A phenylalanine sits on a strand of the target, an FHA domain-containing protein from a Deltaproteobacteria bacterium, with aromatic and acidic residues nearby. The binder facing this patch is a nanobody.

Target sequence: MLDRTTVASGSSAGKVLVVRVVFERRGGQKVSGEWLYLLFGNQFLIGREEGCEIRIIDERISRKHCLIRLGEENASLTDLGSTNGTFRNGELVEDEIIIENRDKLNLGEAVVYKVRTCRRSGKLSSVRLHNGGEVYLLASNEILLGRFQESGDEVDLMIYDESVQPKHCRIEHFYNDNFIVALSPEAPLFVNGNPVKELGLKDGDLVELGGTAFRWKIISMT

Starting binder: QVQLVESGGRLVQTGGSLRLSCAASGDTFSNYIMGWFRQAPGKEREFVAAIMRFTSRTYYADSVAGRFTISRDNAKNTVALQMNSLKPEDTAIYYCAASSRAPTGNNWDYWGQGTQVTVSS

Predicted complex (target, then binder):
Amino acid sequence: MLDRTTVASGSSAGKVLVVRVVFERRGGQKVSGEWLYLLFGNQFLIGREEGCEIRIIDERISRKHCLIRLGEENASLTDLGSTNGTFRNGELVEDEIIIENRDKLNLGEAVVYKVRTCRRSGKLSSVRLHNGGEVYLLASNEILLGRFQESGDEVDLMIYDESVQPKHCRIEHFYNDNFIVALSPEAPLFVNGNPVKELGLKDGDLVELGGTAFRWKIISMT
Amino acid sequence: QVQLVESGGRLVQTGGSLRLSCAASGDTFSNYIMGWFRQAPGKEREFVAAIMRFTSRTYYADSVAGRFTISRDNAKNTVALQMNSLKPEDTAIYYCAASSRAPTGNNWDYWGQGTQVTVSS
Repeated sequence: MLDRTTVASGSSAGKVLVVRVVFERRGGQKVSGEWLYLLFGNQFLIGREEGCEIRIIDERISRKHCLIRLGEENASLTDLGSTNGTFRNGELVEDEIIIENRDKLNLGEAVVYKVRTCRRSGKLSSVRLHNGGEVYLLASNEILLGRFQESGDEVDLMIYDESVQPKHCRIEHFYNDNFIVALSPEAPLFVNGNPVKELGLKDGDLVELGGTAFRWKIISMT
Repeated sequence: QVQLVESGGRLVQTGGSLRLSCAASGDTFSNYIMGWFRQAPGKEREFVAAIMRFTSRTYYADSVAGRFTISRDNAKNTVALQMNSLKPEDTAIYYCAASSRAPTGNNWDYWGQGTQVTVSS
């Protein structure tokens, strides 16, 4: 049966999907309390105000504190006139700056994010923001999922499970849909127990790759 | 490599119908997301419709939803755009596009040369 989606004309700039990827199994064993946030978009607002893509409930954080923008080549950070400032590696951010791998972003002395960038073919693929156990994976429209390897090409979402292929599957964001796509017959992919080659993910879907499983939980779409 | 050739553009009257076709050659057609864009004089190229690789899910701009239908024939390596209830504002050069991955905006991998559609009052 054909599915149809009407999309609004005009720019998609500023639209952000927020998904909580909740792991339920790894290496064939149940896990709990492990998740990350996956954000698809090209601009990400960080602040205390409801509606920020990354919301920090702390009085030291301005309502609209700073903005991360993803470009083809680089990600950038702009302070939005915050009261307590935004610092990159201890230096005040006054204008738009280019985010570098391993940067430390201190927001108002309330939160410190350790930055990790992923690049493929010389282009920016994703930016991860780590604060303790909290992880925000930022990408424009796709991420590559695969097994962690000590050497070789990096993937956007690393899975520590030997039964997962080095490059196992991709999640592609297209308009209001998120397709999970198997990269080869040797990388079987299941959604809600059914083998798939390509499938639009819905809220609550269980994705299985090798001995790893995660729940796709849509938090917001702006 | 994929090469795309559009055909079927012509002059039609308001309220009329027209079917555009895009023939693809080169690598495996079924692995590509296919789309149609259009560009009116003095305007930027805008999205019209898209169809997915395997799920046959379709997408339409608000301005054409309910009037236009995108379809694909993997056996013939073609994608078509059926345009009904045509309006003068549908006048444009129509472009076929292909991408191996979900693209953003107008950032598609391959483009055809375009075919002119003119809708008269």

That phenylalanine is target Phe174. Numbering runs sequentially along each chain, without an antibody scheme. Every structure and effect described here comes from computer prediction, not measurement. Each candidate is made from the parent sequence, the best design so far, and compared with it.

## Candidate 1: F54S

Q: In the binder's CDR2 loop, Phe54 rests against target Lys197 and Glu198. Is F54S tolerated without loss of predicted affinity?

A: Yes, predicted affinity is about unchanged, and the parent sequence stays. Serine gives up the packing and hydrogen-bonds to Glu198, while binder Thr55 loses its bonds to that residue. The ring seems dispensable here.

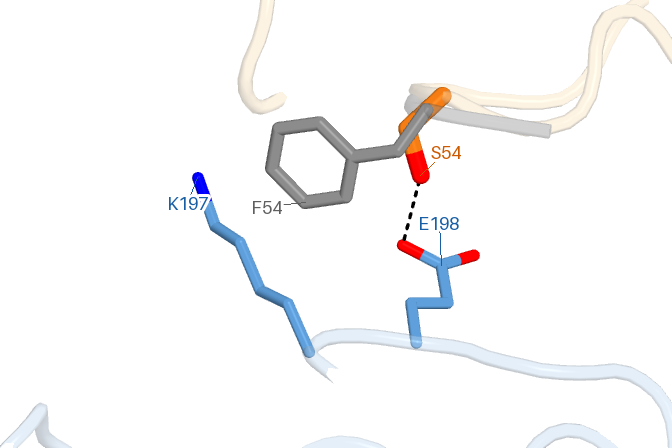
F54S beside target Lys197 and Glu198, with the old side chain gray, the new one orange and target residues blue. In every panel, a dashed line is a polar contact in that particular model; the discussion ignores those that don't recur across predictions.

## Candidate 2: P103L

Q: Binder Pro103, in CDR3, lies against target Phe174. Would the P103L variant hurt the binder's modelled grip?

A: Yes, it is predicted to weaken binding greatly. Leucine meets target Asn141 instead of Phe174, and binder Ala102 loses its backbone hydrogen bond to Asn141. Proline's rigid ring probably helps shape this loop.

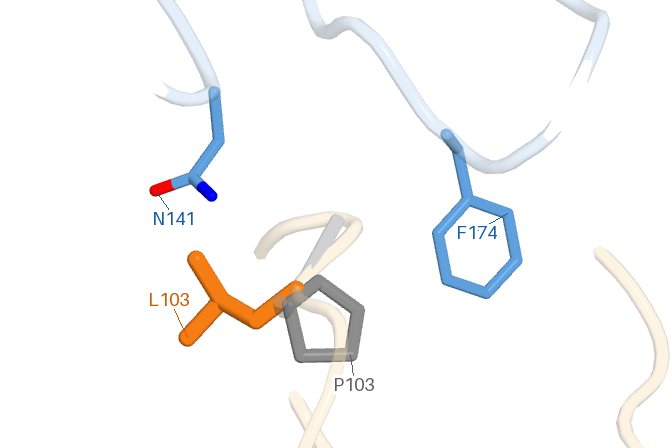
P103L with target Asn141 and Phe174.

## Candidate 3: Y59H and T104H

Q: Binder Tyr59, in CDR2, touches target Thr5, Phe174, Tyr175 and Phe179 and hydrogen-bonds to Asp177. In CDR3, Thr104 touches target Asn141. How would Y59H with T104H change the interaction?

A: The pair is predicted to weaken it sharply. The binder shifts, with His59 keeping only Phe174 and Asp177, and His104 meeting target Ser140 and Asn141. A smaller ring at 59 may cover the aromatic patch poorly, though either replacement could be responsible.

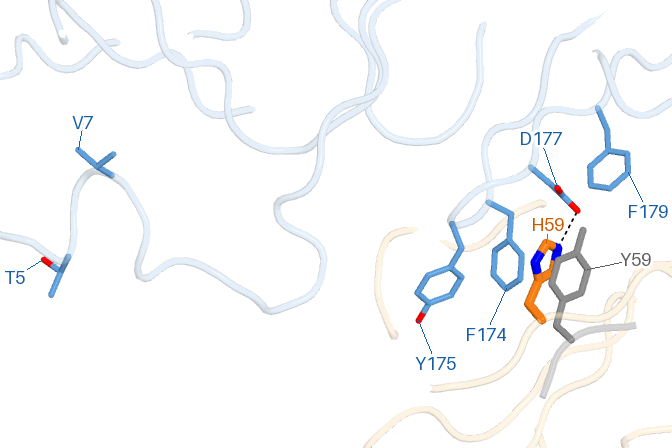
Y59H among target Thr5, Phe174, Tyr175, Asp177 and Phe179.

## Candidate 4: A102K

Q: Binder Ala102 nestles against target Glu172 and Phe174, its backbone bonding to Asn141 and Glu172. Is A102K harmful or helpful?

A: Very harmful, the prediction suggests. No reliable bound arrangement emerges, so contacts cannot explain the result. Lysine may simply be too long for this spot, despite the nearby acids.

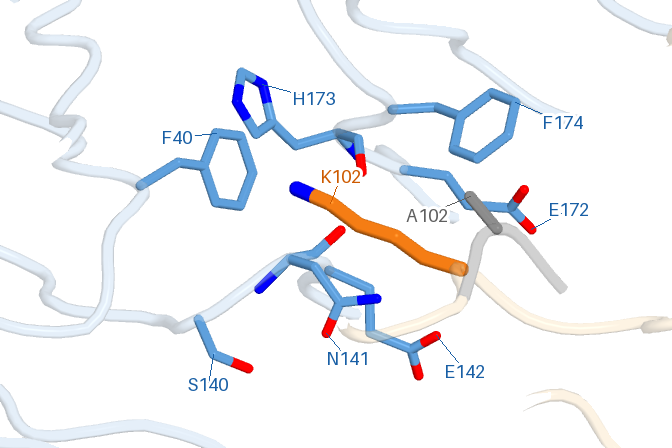
A102K laid onto the parent sequence's pose, near target Asn141, Glu172 and Phe174.

## Candidate 5: F54I and T55S

Q: Binder Phe54 touches target Lys197 and Glu198, and binder Thr55 both presses on and hydrogen-bonds to Glu198. Is the interaction likely to be reinforced by F54I with T55S?

A: Yes, it is predicted to be reinforced, and this becomes the parent sequence. Ile54 keeps the ring's contacts, while Ser55 keeps the hydrogen bonds without the packing. Shedding threonine's methyl group may ease the fit, but this candidate alone cannot separate the replacements.

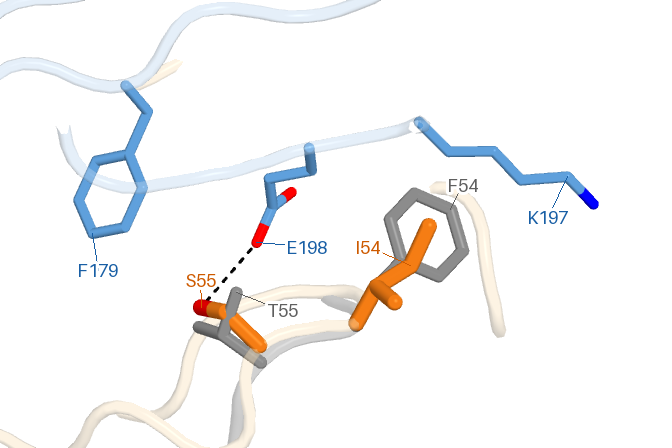
F54I and T55S near target Phe179, Lys197 and Glu198.

## Candidate 6: I33V and R101N

Q: Binder Ile33, in CDR1, grazes target Glu172 and Phe174. In CDR3, Arg101 forms a salt bridge with target Glu142 and lies against the like-charged Arg170. Is the variant with I33V and R101N predicted to be a stronger binder?

A: No, it is predicted to be far weaker. Val33 makes no lasting contact, and Asn101 hydrogen-bonds to Glu142 and Arg170. The missing salt bridge or the reduced bulk at 33 could be to blame.

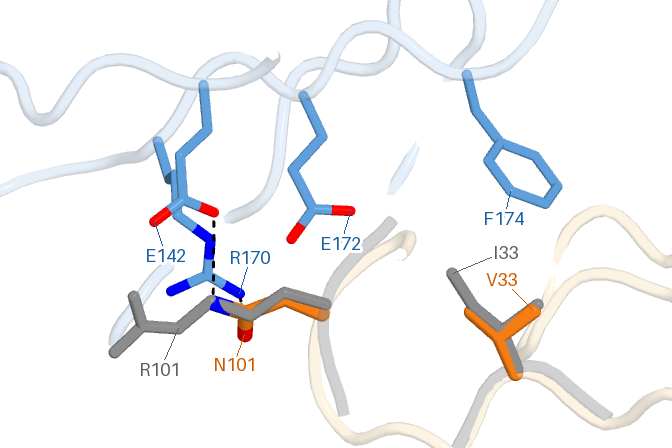
R101N and I33V with target Glu142, Arg170, Glu172 and Phe174.

## Candidate 7: R57E and R101S

Q: Binder Arg57, in CDR2, touches target Asp3 and Phe179, hydrogen-bonds to Thr5 and pairs with Asp177. Binder Arg101 pairs with target Glu142. Are R57E and R101S tolerated without loss of predicted affinity?

A: No, predicted affinity falls. Glu57 gains a salt bridge to target Arg4 but brings negative charge near Asp177, and Ser101 only hydrogen-bonds to Glu142. The new charge pair probably cannot repay those lost.

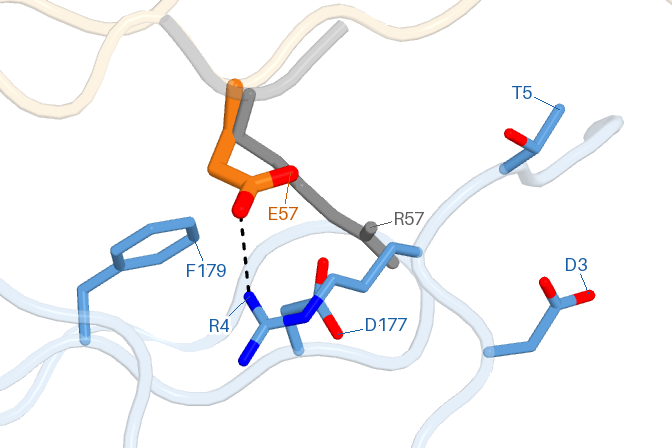
R57E among target Asp3, Arg4, Thr5, Asp177 and Phe179.

## Candidate 8: R53K and R57M

Q: Binder Arg53 forms salt bridges with target Glu172 and Glu198, as binder Arg57 does with target Asp177. Would R53K with R57M hurt the modelled grip?

A: Yes, binding is expected to weaken severely. The binder shifts and these bridges vanish, leaving Lys53 against Glu198 and Met57 against target Phe179. Charge alone may not replace arginine's reach and forked tip, though the effect of R53K is not isolated.

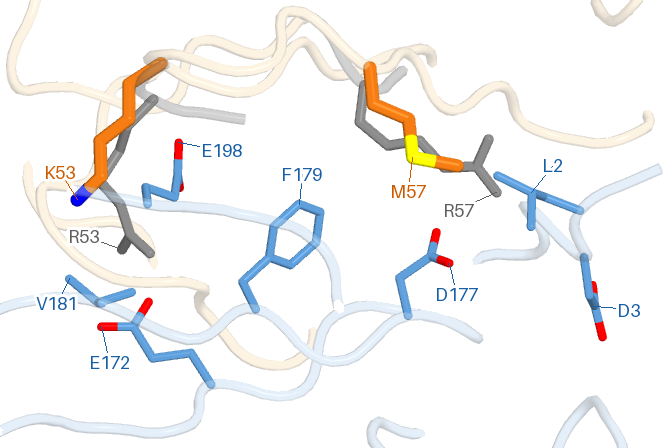
R57M and R53K near target Glu172, Asp177, Phe179 and Glu198.

## Candidate 9: Y59A

Q: Binder Tyr59 spans target Phe174, Tyr175 and Phe179 while bonding to Asp177. How would Y59A change the interaction?

A: It would weaken it greatly, according to the prediction. The binder cannot be placed with confidence, so there are no new contacts to read. Alanine presumably leaves the aromatic patch uncovered and cannot replace the hydroxyl.

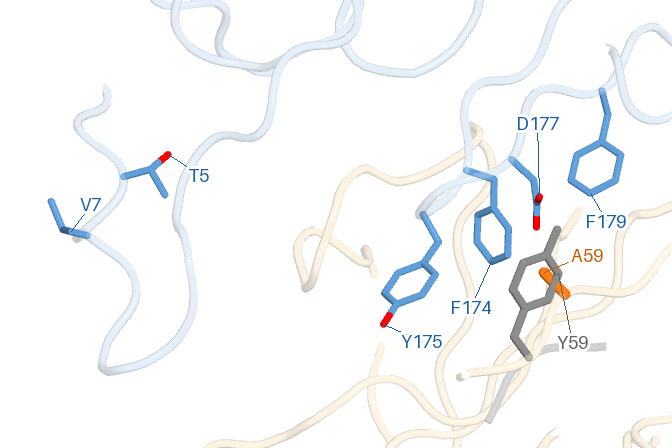
Y59A with target Phe174, Tyr175, Asp177 and Phe179.

## Candidate 10: R53N and R57E

Q: Between them, binder Arg53 and Arg57 pair with target Glu172, Glu198 and Asp177. Is R53N with R57E harmful or helpful?

A: Very harmful in the prediction, with no dependable complex to inspect. Removing positive charges and adding a negative one likely suits this acidic surface badly.

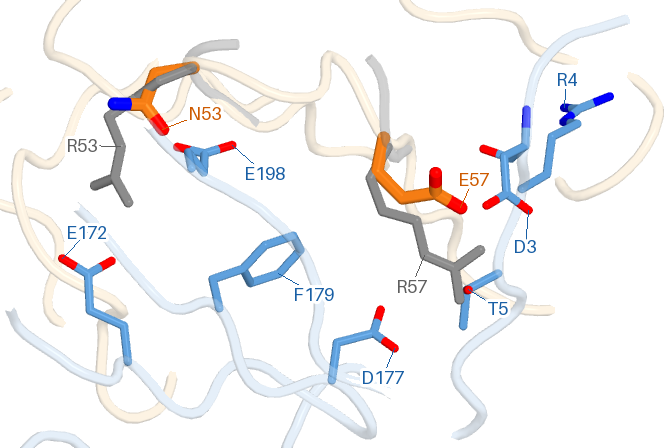
R57E and R53N laid onto the parent sequence's pose, near target Asp3, Glu172, Asp177 and Glu198.

## Candidate 11: P103V

Q: Binder Pro103 leans on target Phe174. Is the interaction likely to be reinforced by P103V?

A: No, it is predicted to be undermined. The binder shifts, and valine only brushes target Asn141 and Phe174. As with leucine, a hydrophobic side chain seems a poor substitute for proline's constrained backbone.

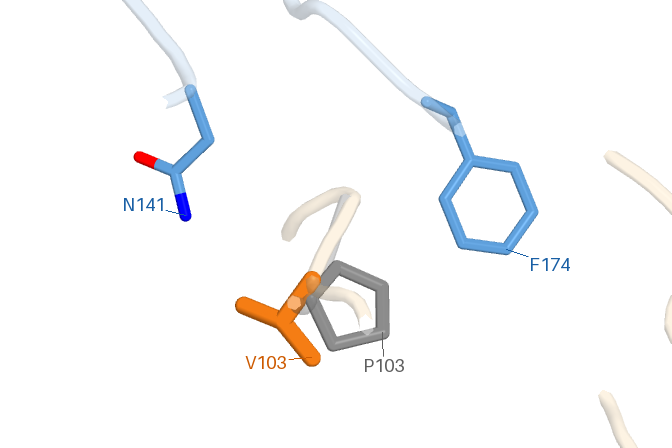
P103V beside target Asn141 and Phe174.

## Candidate 12: Y59W

Q: Binder Tyr59 contacts target Thr5, Asp177 and the aromatic patch. Is the Y59W variant predicted to be a stronger binder?

A: No, it is expected to bind about as well, and is not kept. Although the binder shifts, tryptophan still covers target Phe174, Tyr175 and Phe179 and bonds to Asp177, trading Thr5 for Ala8. A large ring with a hydrogen-bond donor appears to be what counts.

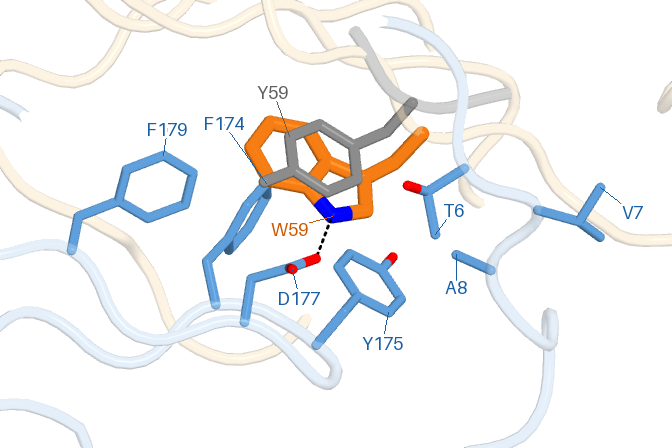
Y59W among target Ala8, Phe174, Tyr175, Asp177 and Phe179.

## Candidate 13: I54S and T104S

Q: Binder Ile54 rests on target Lys197 and Glu198, and binder Thr104 on target Asn141. Are I54S and T104S tolerated without loss of predicted affinity?

A: Yes, predicted affinity holds about level, and the parent sequence stays. Ser54 hydrogen-bonds to Glu198 as binder Ser55 lets go of it, and Ser104 just skims Asn141. One hydroxyl may be standing in for its neighbour.

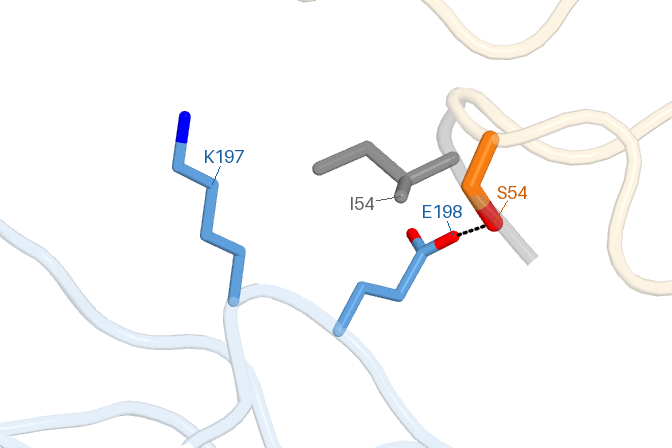
I54S beside target Lys197 and Glu198.

## Candidate 14: I54F

Q: Binder Ile54 touches target Lys197 and Glu198, with a backbone bond to the latter. Would the I54F variant hurt the modelled grip?

A: No, it is predicted to improve it, and this becomes the parent sequence. The restored phenylalanine has the same partners, so the contacts do not explain the gain.

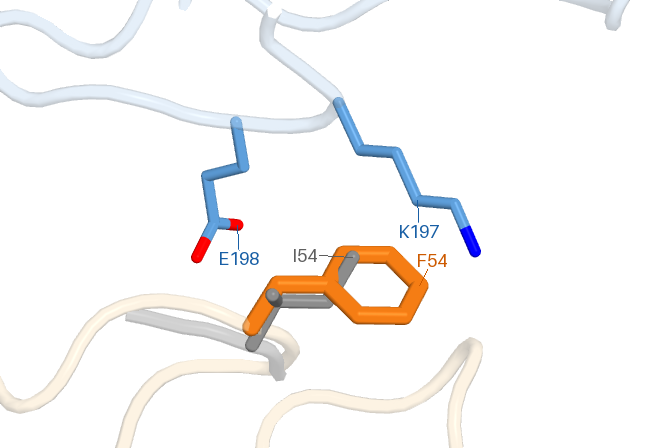
I54F beside target Lys197 and Glu198.

## Candidate 15: I33S

Q: Binder Ile33 makes only glancing contact with target Glu172. How would I33S change the interaction?

A: It is predicted to weaken it greatly. Ser33 has no stable target contact, and binder Met52, Arg53 and Phe54 lose packing around target Lys197 and Glu198. Isoleucine may brace CDR2 from within the binder, which would also fit the candidate carrying valine.

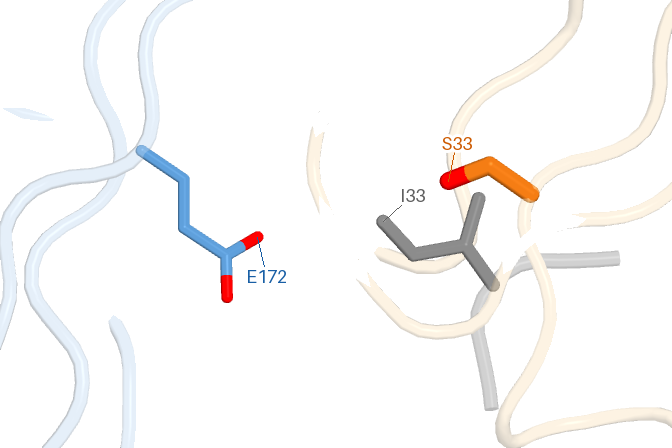
I33S near target Glu172.

## Candidate 16: S55T and S56R

Q: Binder Ser55 hydrogen-bonds to target Glu198, and its CDR2 neighbour Ser56 scarcely reaches target Asp3. Is S55T with S56R harmful or helpful?

A: Harmful, the prediction suggests. Thr55 keeps the bonds and presses on Glu198 again, while Arg56 meets target Leu2. This fits a preference for serine at 55, although the arginine may contribute.

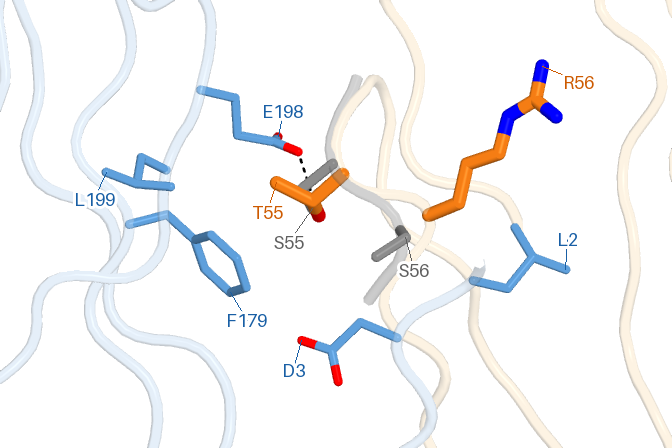
S55T and S56R with target Leu2, Asp3 and Glu198.

## What the target wants

The best design is candidate 14. With Phe54 restored, it differs from the start only by T55S, so that replacement accounts for its better predicted binding.

Final binder: QVQLVESGGRLVQTGGSLRLSCAASGDTFSNYIMGWFRQAPGKEREFVAAIMRFSSRTYYADSVAGRFTISRDNAKNTVALQMNSLKPEDTAIYYCAASSRAPTGNNWDYWGQGTQVTVSS

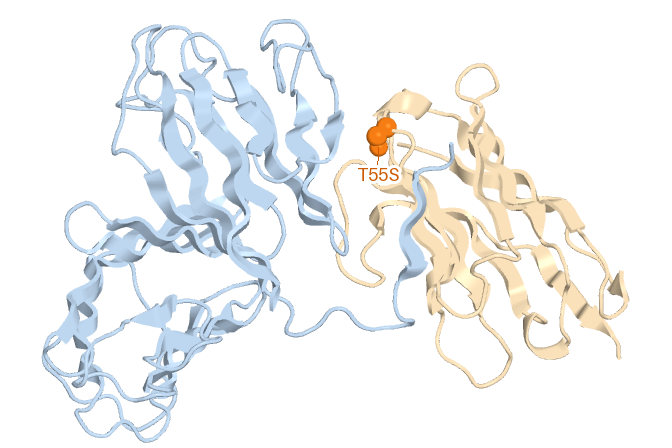
The whole final complex, with the target pale blue, the binder pale orange and the T55S side chain as orange spheres.

The predictions favor a large aromatic hydrogen-bond donor, tyrosine or tryptophan, at binder position 59, covering target Phe174, Tyr175 and Phe179 and bonding to Asp177. They also favor compact Ala102 and rigid Pro103 in CDR3 against Phe174. Alongside, binder Thr58, Tyr60 and Asp62 pair backbone to backbone with the target strand from Asp3 to Val7, though no candidate replaces them.

For the target's acids, the predictions favor arginine at binder positions 53, 57 and 101, with the caution that these change only in paired replacements. Serine is preferred to threonine at binder position 55, facing target Glu198, and binder Ile33 is worth keeping despite its faint contact. Binder position 54 is more forgiving, though phenylalanine does better than isoleucine beside Ser55.

The changes to avoid, on these predictions, are shrinking binder residues 33 or 59, putting a long side chain at 102, replacing Pro103, and stripping away the arginines that face the target's acids.